A leucine flanked by glycines, in a loop leading into a helix, is the most distinctive residue of this site on the ascorbate-specific IIB component of a Bacillaceae phosphotransferase system (PTS). The binder is an antibody Fv, numbered sequentially along each chain. All structures and effects on binding here are a model's predictions, plausible perhaps, but unmeasured.

Target sequence: MNKKPEILMVCGAGLGSSFACEMNVEDVLKEQNMEAKLSHCDISTASSTPADVIVTGANFESQFKQYDIQIPIIYLQRMVDKNEIRDKLLPELEKL

Starting binder: VH: QVQLQQSDAELVKPGASVKISCKASGYTFTSNYIHWAKQKPEQGLEWIGYIDPKNGNAKYNEKFKGKATLTADKSSSTAYMQLNSLTSEDSAVYFCKRSYPDHWGQGTTLTVSS VL: DIQMTQSPASLSVSVGETVTITCRASENVYEEVAWYQQKQGKSPQLLVYAADVLYDGVPSRFSGSGSGTQYSLKINSLQSEDFGSYYCQHESKFPLTFGGGTRLEIK

The two are predicted to dock like this:
Amino acid sequence: MNKKPEILMVCGAGLGSSFACEMNVEDVLKEQNMEAKLSHCDISTASSTPADVIVTGANFESQFKQYDIQIPIIYLQRMVDKNEIRDKLLPELEKL
Amino acid sequence: QVQLQQSDAELVKPGASVKISCKASGYTFTSNYIHWAKQKPEQGLEWIGYIDPKNGNAKYNEKFKGKATLTADKSSSTAYMQLNSLTSEDSAVYFCKRSYPDHWGQGTTLTVSS
Amino acid sequence: DIQMTQSPASLSVSVGETVTITCRASENVYEEVAWYQQKQGKSPQLLVYAADVLYDGVPSRFSGSGSGTQYSLKINSLQSEDFGSYYCQHESKFPLTFGGGTRLEIK
Repeated sequence: MNKKPEILMVCGAGLGSSFACEMNVEDVLKEQNMEAKLSHCDISTASSTPADVIVTGANFESQFKQYDIQIPIIYLQRMVDKNEIRDKLLPELEKL
Repeated sequence: QVQLQQSDAELVKPGASVKISCKASGYTFTSNYIHWAKQKPEQGLEWIGYIDPKNGNAKYNEKFKGKATLTADKSSSTAYMQLNSLTSEDSAVYFCKRSYPDHWGQGTTLTVSS
Repeated sequence: DIQMTQSPASLSVSVGETVTITCRASENVYEEVAWYQQKQGKSPQLLVYAADVLYDGVPSRFSGSGSGTQYSLKINSLQSEDFGSYYCQHESKFPLTFGGGTRLEIK
């Protein structure tokens, strides 16, 4: 793996827990000595934003089905749960 | 220190438009969304929408589509909400807020009087 | 739209009492619930987000709980500075609706 993965956060409503999710992803990456390019956007632009993996809340799953997205999407039950982020995100990053 | 400074109270006639400003300082304006909320004295809080200052994209509560237009000016670090076709139902205090960490403007009182 | 039904609408209590305010969502909101305090004439301030995460700087006598459609804010050992209005808000999907509010008055 010769380049930084690009992780797109669609944490989405734009309030406290949404932006806290990006901070938790950063913490998990630091724990693993991993580097990644982090960005965030709203759901309406997610399909046109380049990324290797999307991280979002399970509450957005039905909305994402309306888009034709070809990259992996990680649906978190709790965006503030570092253990869930670690368990779901790291395996996807290893595939890249 | 983070500050969201809102424009002064407005007294306007029905049918007019008003543009409320929210000037940000103490953080990178484009790193966060700006949300807008309405509060009438007896009715609590309503979410109007947000704007992403990085790209100018806005998301609206359907109740406020056509009533409110959200914009942002990166060069002045200022978010704006324009309210059109004002009626007495639009009389309220309007707040801007940053998504996270939590910070609210001081509020702008709009009075629409015939 | 997801409705947030907040109760009680008002409450009169004494300093030192324990208060619980509830918020029922009309559908699952995935613990994406925030609680705000608003003192008279002031802007709201965040107390709790993600249903149970205490915002930095908020006294530990405040706590949030809940899952699915049922959420609560608890204030242990109420202090005189805690009077004011309290609002829940979900952030699960648009629009981000608030509860109707609870006015907490100190007896």

## Round 1

Q: Light-chain S92, in CDR-L3, hydrogen-bonds through its backbone to target N59. What does S92G do?

A: Predicted affinity is about the same, and the parent sequence, the best design so far, is kept. G92 has no lasting contact with the target, which suggests the bond is dispensable.

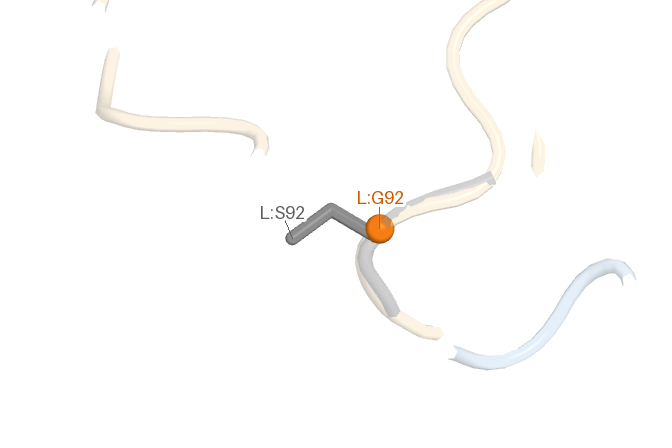
Light-chain S92G, with the old binder overlaid on the new pose, old side chains gray, new ones orange and target residues blue, though none is near enough to appear here. Dashes in these pictures mark polar contacts in a single prediction; some don't hold up in repeat predictions, and the text doesn't count them.

## Round 2

Q: Light-chain K93 only grazes target Q63. How does K93T fare?

A: The score hardly moves, and the edit is dropped. T93 brushes target A13, while light-chain Y49 gains contact with target V80. Trading one marginal contact for another seems to matter little.

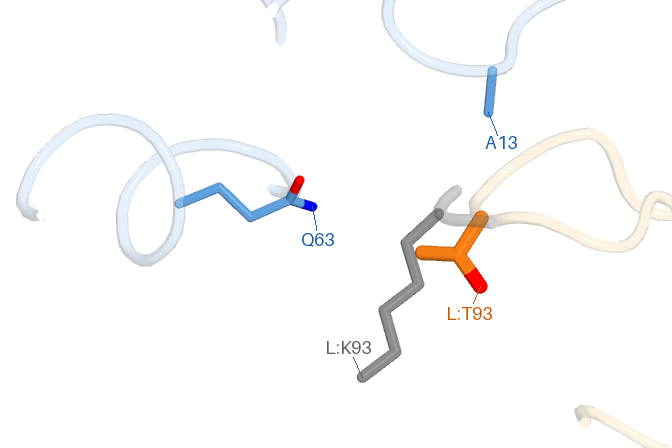
Light-chain K93T with target A13 and Q63.

## Round 3

Q: Heavy-chain Y100, in CDR-H3, lies against target G16 and F19. What follows when Y100F removes its hydroxyl?

A: Predicted binding is stronger, and Y100F enters the parent sequence. F100 keeps both contacts and adds target L15, although light-chain E91 loses a hydrogen bond to target S17. A wholly nonpolar ring probably suits this hydrophobic patch better.

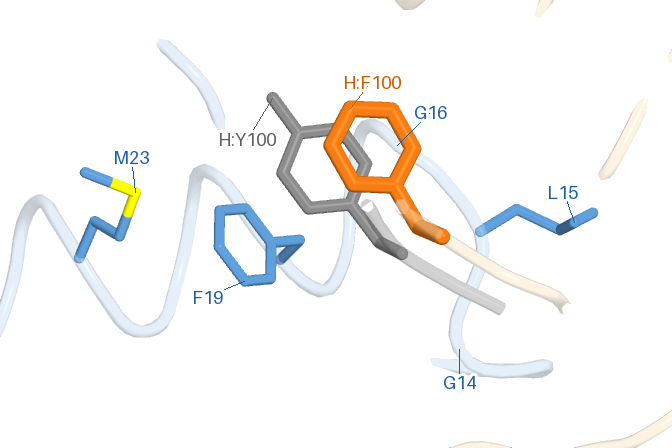
Heavy-chain Y100F with target G14, L15, G16, F19 and M23.

## Round 4

Q: Heavy-chain H35 touches target A13 and L15 and hydrogen-bonds to the A13 backbone, while light-chain S92 bonds to target N59. What comes of heavy-chain H35S + light-chain S92T?

A: The modelled interface deteriorates. S35 scarcely reaches target L15, T92 only skims target A13, N59 and F60, and heavy-chain S99 lets go of target G14. Serine may be too short to replace histidine, and threonine may fit poorly, but their effects cannot be separated.

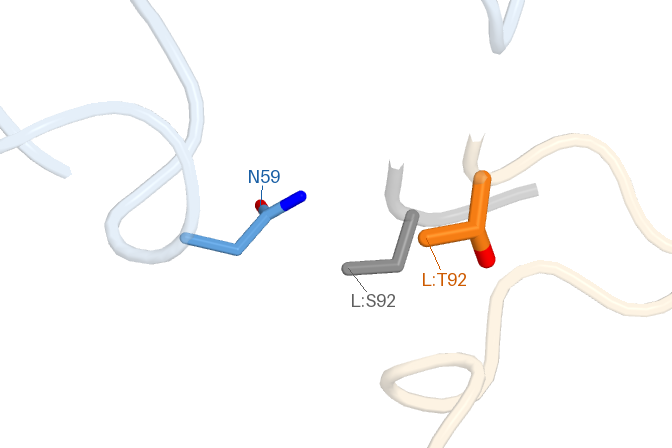
Light-chain S92T with target N59.

## Round 5

Q: In CDR-L2, light-chain A50 touches target V80 and bonds through its backbone to target R78, which forms a salt bridge with light-chain D52. What does A50G + D52Y do?

A: Predicted affinity falls. The pose shifts, G50 merely grazes target S17, and Y52 hydrogen-bonds to the backbone of target Q77. The lost charge pair or a more flexible loop could be responsible.

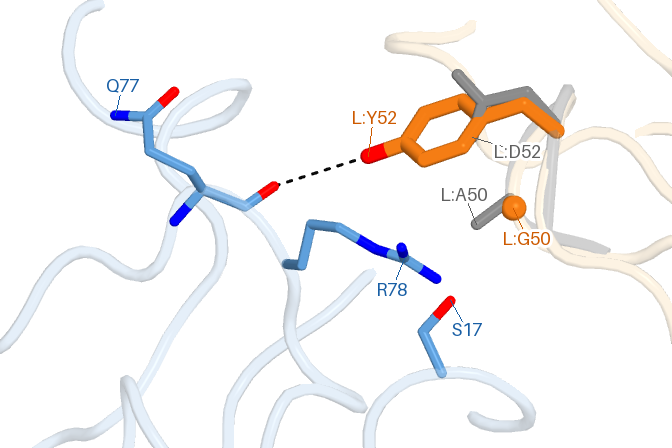
Light-chain A50G + D52Y with target S17, Q77 and R78, the old binder overlaid on the new pose.

## Round 6

Q: Heavy-chain K97, at the base of CDR-H3, just brushes target L15. How does K97I compare?

A: It is inferior by the score. I97 does rest against target L15, but heavy-chain Y33 and S99 lose their contacts with target G14, including a hydrogen bond. The added hydrophobic contact apparently comes at the expense of the fit next door.

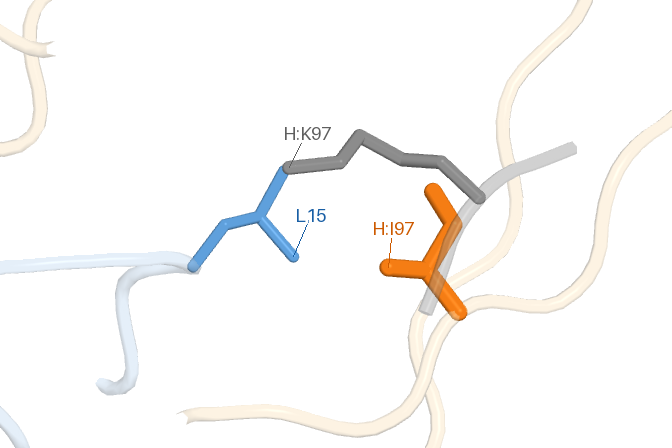
Heavy-chain K97I with target L15.

## Round 7

Q: Light-chain S92 still makes its backbone bond to target N59. What happens with S92V?

A: The design is less likely to bind, by the model. V92 only skims target G12 and F60, and heavy-chain H35 loses its bond to target A13. Since glycine gives up the N59 bond at no apparent cost, valine's branched bulk is the likelier problem, and threonine in round 4 shares that shape.

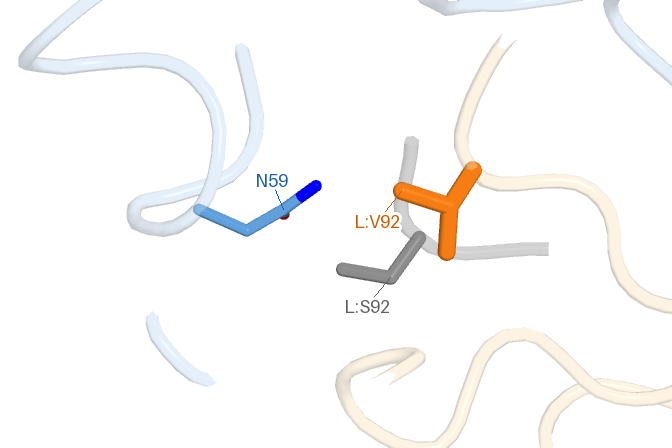
Light-chain S92V with target N59.

## Round 8

Q: Light-chain V53 lightly touches target R78 and V80. What is the effect of V53F?

A: Predicted binding is essentially unchanged, and the parent sequence stays. F53 finds no steady partner. Light-chain A50 loses target R78 and V80, and light-chain Y30 loses target A58, but new hydrogen bonds from light-chain E91 to target S17 may compensate.

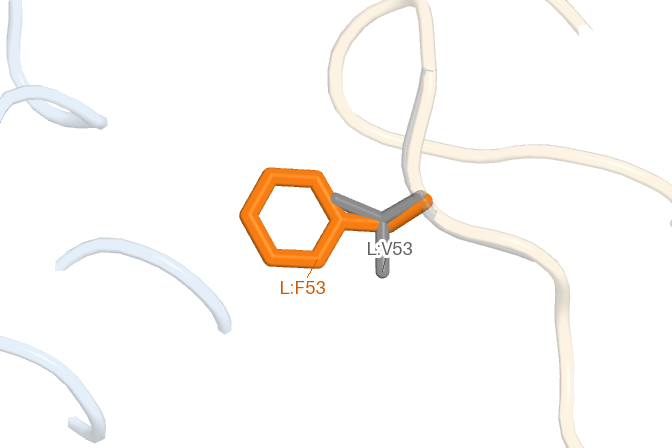
Light-chain V53F, the old binder overlaid on the new pose, with no target residue close enough to show.

## Round 9

Q: Light-chain Y30, in CDR-L1, rests on target A58 and N59. What does Y30V do?

A: Predicted binding is weaker. V30 reaches only N59, the pose shifts, and heavy-chain contacts with target G14 and L15 are lost. The broad ring may act as a brace that valine is too small to provide.

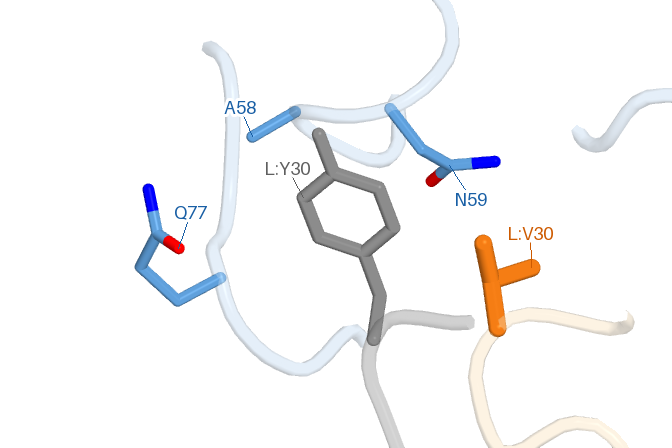
Light-chain Y30V with target A58, N59 and Q77.

## Round 10

Q: Light-chain K93 has only its glancing contact with target Q63. How does K93H fare?

A: The modelled interface improves, and K93H joins Y100F in the parent sequence. H93 hydrogen-bonds to the backbone of target N59. Neither lysine nor threonine makes that bond, so histidine's ring probably places a polar group at a more suitable distance.

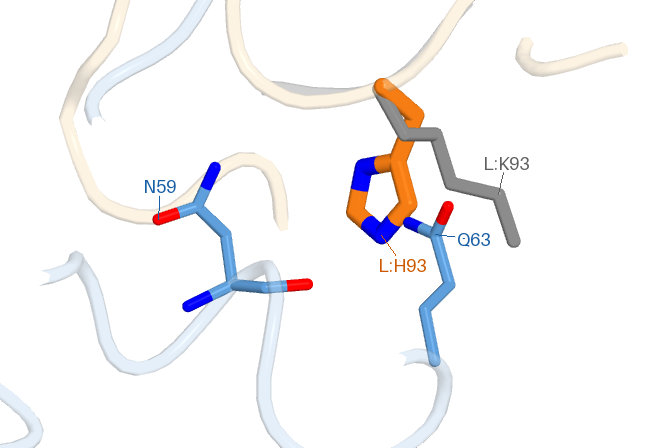
Light-chain K93H with target N59 and Q63.

## Round 11

Q: Heavy-chain F100 sits against target L15, G16 and F19. What follows from F100M?

A: Predicted affinity falls sharply. M100 keeps G16 and F19 but loses L15. Tyrosine also misses L15, so the size of the drop suggests that a flat, rigid ring matters as well as hydrophobicity.

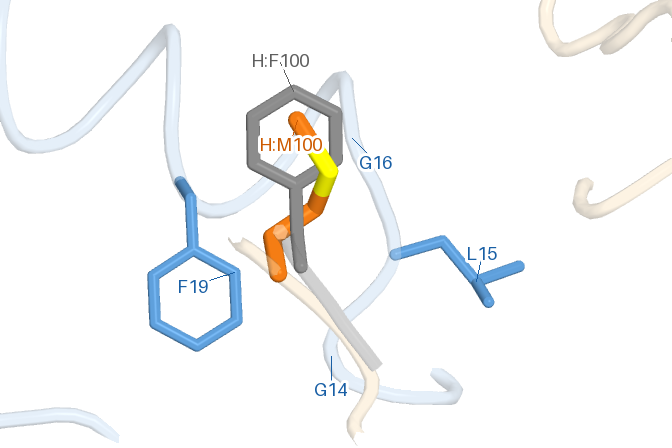
Heavy-chain F100M with target G14, L15, G16 and F19.

## Round 12

Q: In the current parent sequence, light-chain L96 makes only faint contact with target A13 and L15. What does L96M do?

A: The variant is inferior by the score. M96 settles against A13, but heavy-chain Y33 loses that residue, heavy-chain H35 loses target L15, and heavy-chain S99 loses its bond to target G14. The longer side chain may nudge the target loop away from the heavy chain.

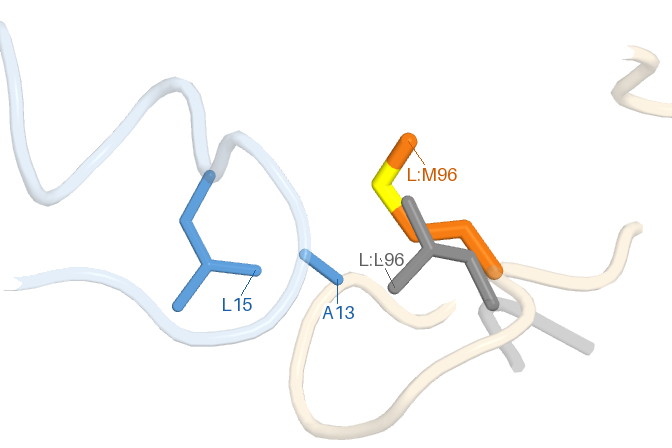
Light-chain L96M with target A13 and L15.

## Round 13

Q: Light-chain Y49, a framework residue, touches target G16, and its neighbor A50 meets target R78 and V80. What comes of Y49L + A50Y?

A: The modelled interface deteriorates greatly. L49 only grazes target G16 and A20, whereas Y50 spreads over target S17, R78, M79 and V80 and bonds to the M79 backbone. Heavy-chain Y33 and H35 lose target A13. The new ring may lever the target out of position, though either edit could be to blame.

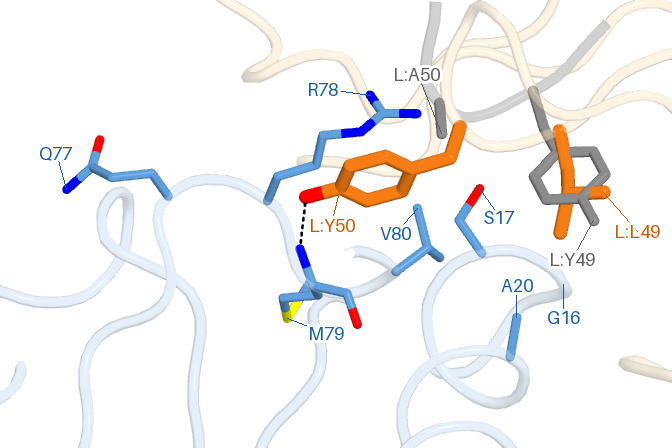
Light-chain Y49L + A50Y with target residues including G16, S17, R78, M79 and V80.

## Round 14

Q: Light-chain Y30 lies across target A58 and N59. How does Y30N compare?

A: The design is far less likely to bind, by the model. N30 retains only N59, and heavy-chain Y33 and H35 part from target A13. Nonpolar valine and polar asparagine both miss A58, pointing to a need for the ring's size and shape.

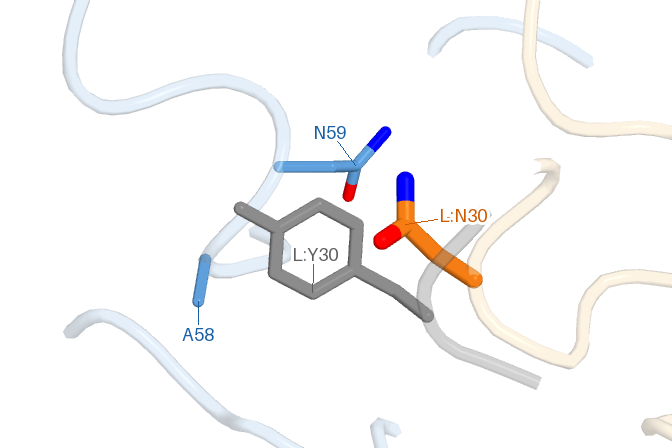
Light-chain Y30N with target A58 and N59.

## Round 15

Q: Light-chain A50 contacts target V80 and bonds through its backbone to target R78. What happens with A50D?

A: Predicted binding is much weaker. D50 hydrogen-bonds to target S17 instead, the pose shifts, and heavy-chain Y33 slides from target A13 and G14 to L15 and F19. Round 8 loses the same A50 contacts without penalty, so the likelier cause is a larger, charged group near nonpolar V80 displacing the binder.

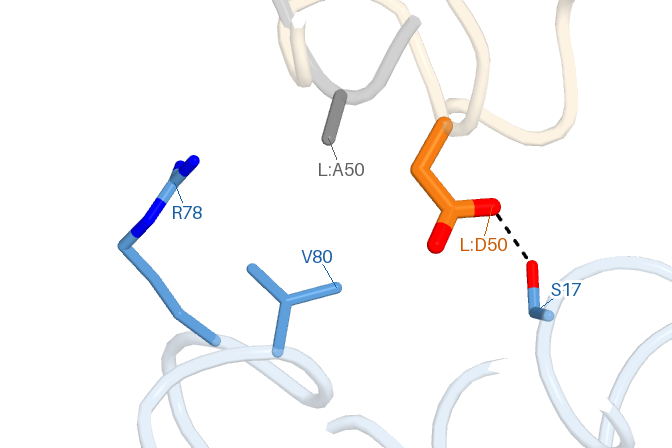
Light-chain A50D with target S17, R78 and V80.

## Round 16

Q: Heavy-chain S99 touches target G14 and bonds to its backbone, while light-chain Y30 covers target A58 and N59. What does heavy-chain S99G + light-chain Y30I do?

A: Predicted affinity falls steeply. In a shifted pose, G99 has no stable contact, while I30 touches target F60 and bonds through its backbone to target N59. Losing the serine hydroxyl and losing the tyrosine ring may both contribute.

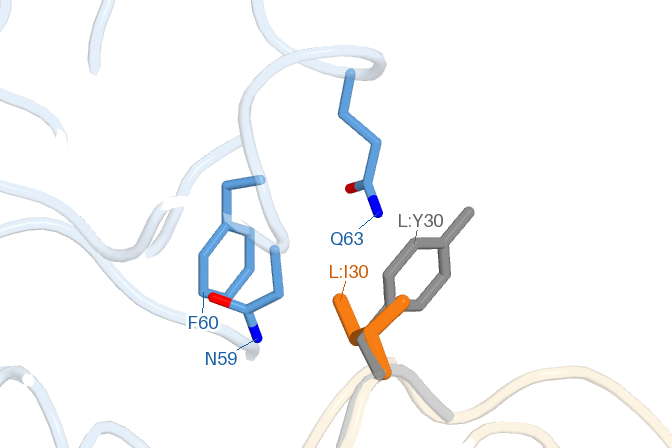
Light-chain Y30I with target N59, F60 and Q63, the old binder overlaid on the new pose.

## Round 17

Q: Light-chain E31 forms a salt bridge with target R78, and light-chain E91 lies against target L15. How does E31H + E91D fare?

A: It is superior by the score, and both edits enter the parent sequence. H31 rests against R78, which still pairs with light-chain D52, and the shorter D91 keeps its L15 contact. These contacts do not clearly explain the gain, and neither edit is tested alone.

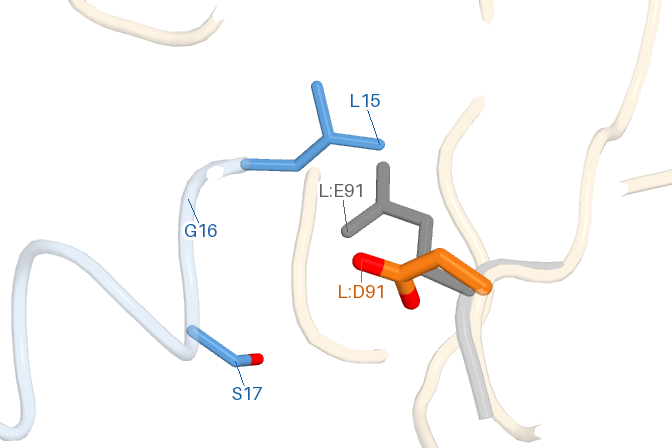
Light-chain E91D with target L15, G16 and S17.

## What the target wants

The best design carries heavy-chain Y100F and light-chain E31H + E91D + K93H. It is far superior to the start by the score, and its interface is predicted with confidence.

Final binder: VH: QVQLQQSDAELVKPGASVKISCKASGYTFTSNYIHWAKQKPEQGLEWIGYIDPKNGNAKYNEKFKGKATLTADKSSSTAYMQLNSLTSEDSAVYFCKRSFPDHWGQGTTLTVSS VL: DIQMTQSPASLSVSVGETVTITCRASENVYHEVAWYQQKQGKSPQLLVYAADVLYDGVPSRFSGSGSGTQYSLKINSLQSEDFGSYYCQHDSHFPLTFGGGTRLEIK

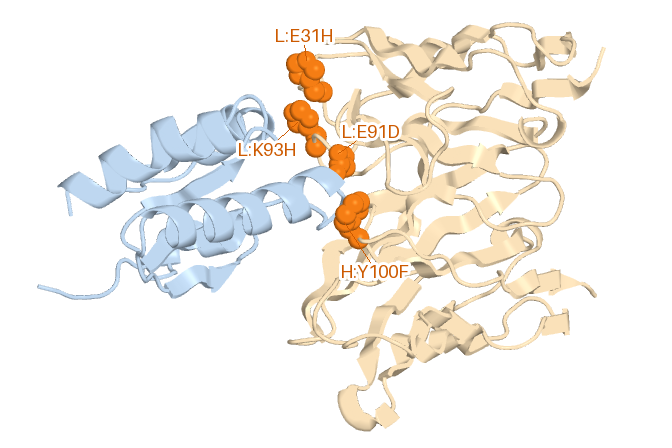
The whole final complex, with the target pale blue, the binder pale orange and side chains that differ from the start as orange spheres.

The predictions favor a close fit around target A13 to F19. Phenylalanine at heavy-chain 100 covers the hydrophobic patch, while heavy-chain H35 and S99 offer polar side chains to the backbone of target A13 and G14, with heavy-chain Y33 alongside.

On the light chain, they favor tyrosine at 30 and histidine at 93 against the helix bearing target N59, and a small, unbranched residue at 92. Near target R78 and V80, the favored light-chain arrangement is a small A50, an acidic D52 and H31, the last supported only together with D91.

They disfavor replacing the rings at heavy-chain 100 or light-chain 30, branching at light-chain 92, and an acid at light-chain 50. They also disfavor heavy-chain K97I and light-chain L96M, where closer local contact comes with a looser modelled grip on the target's leucine loop.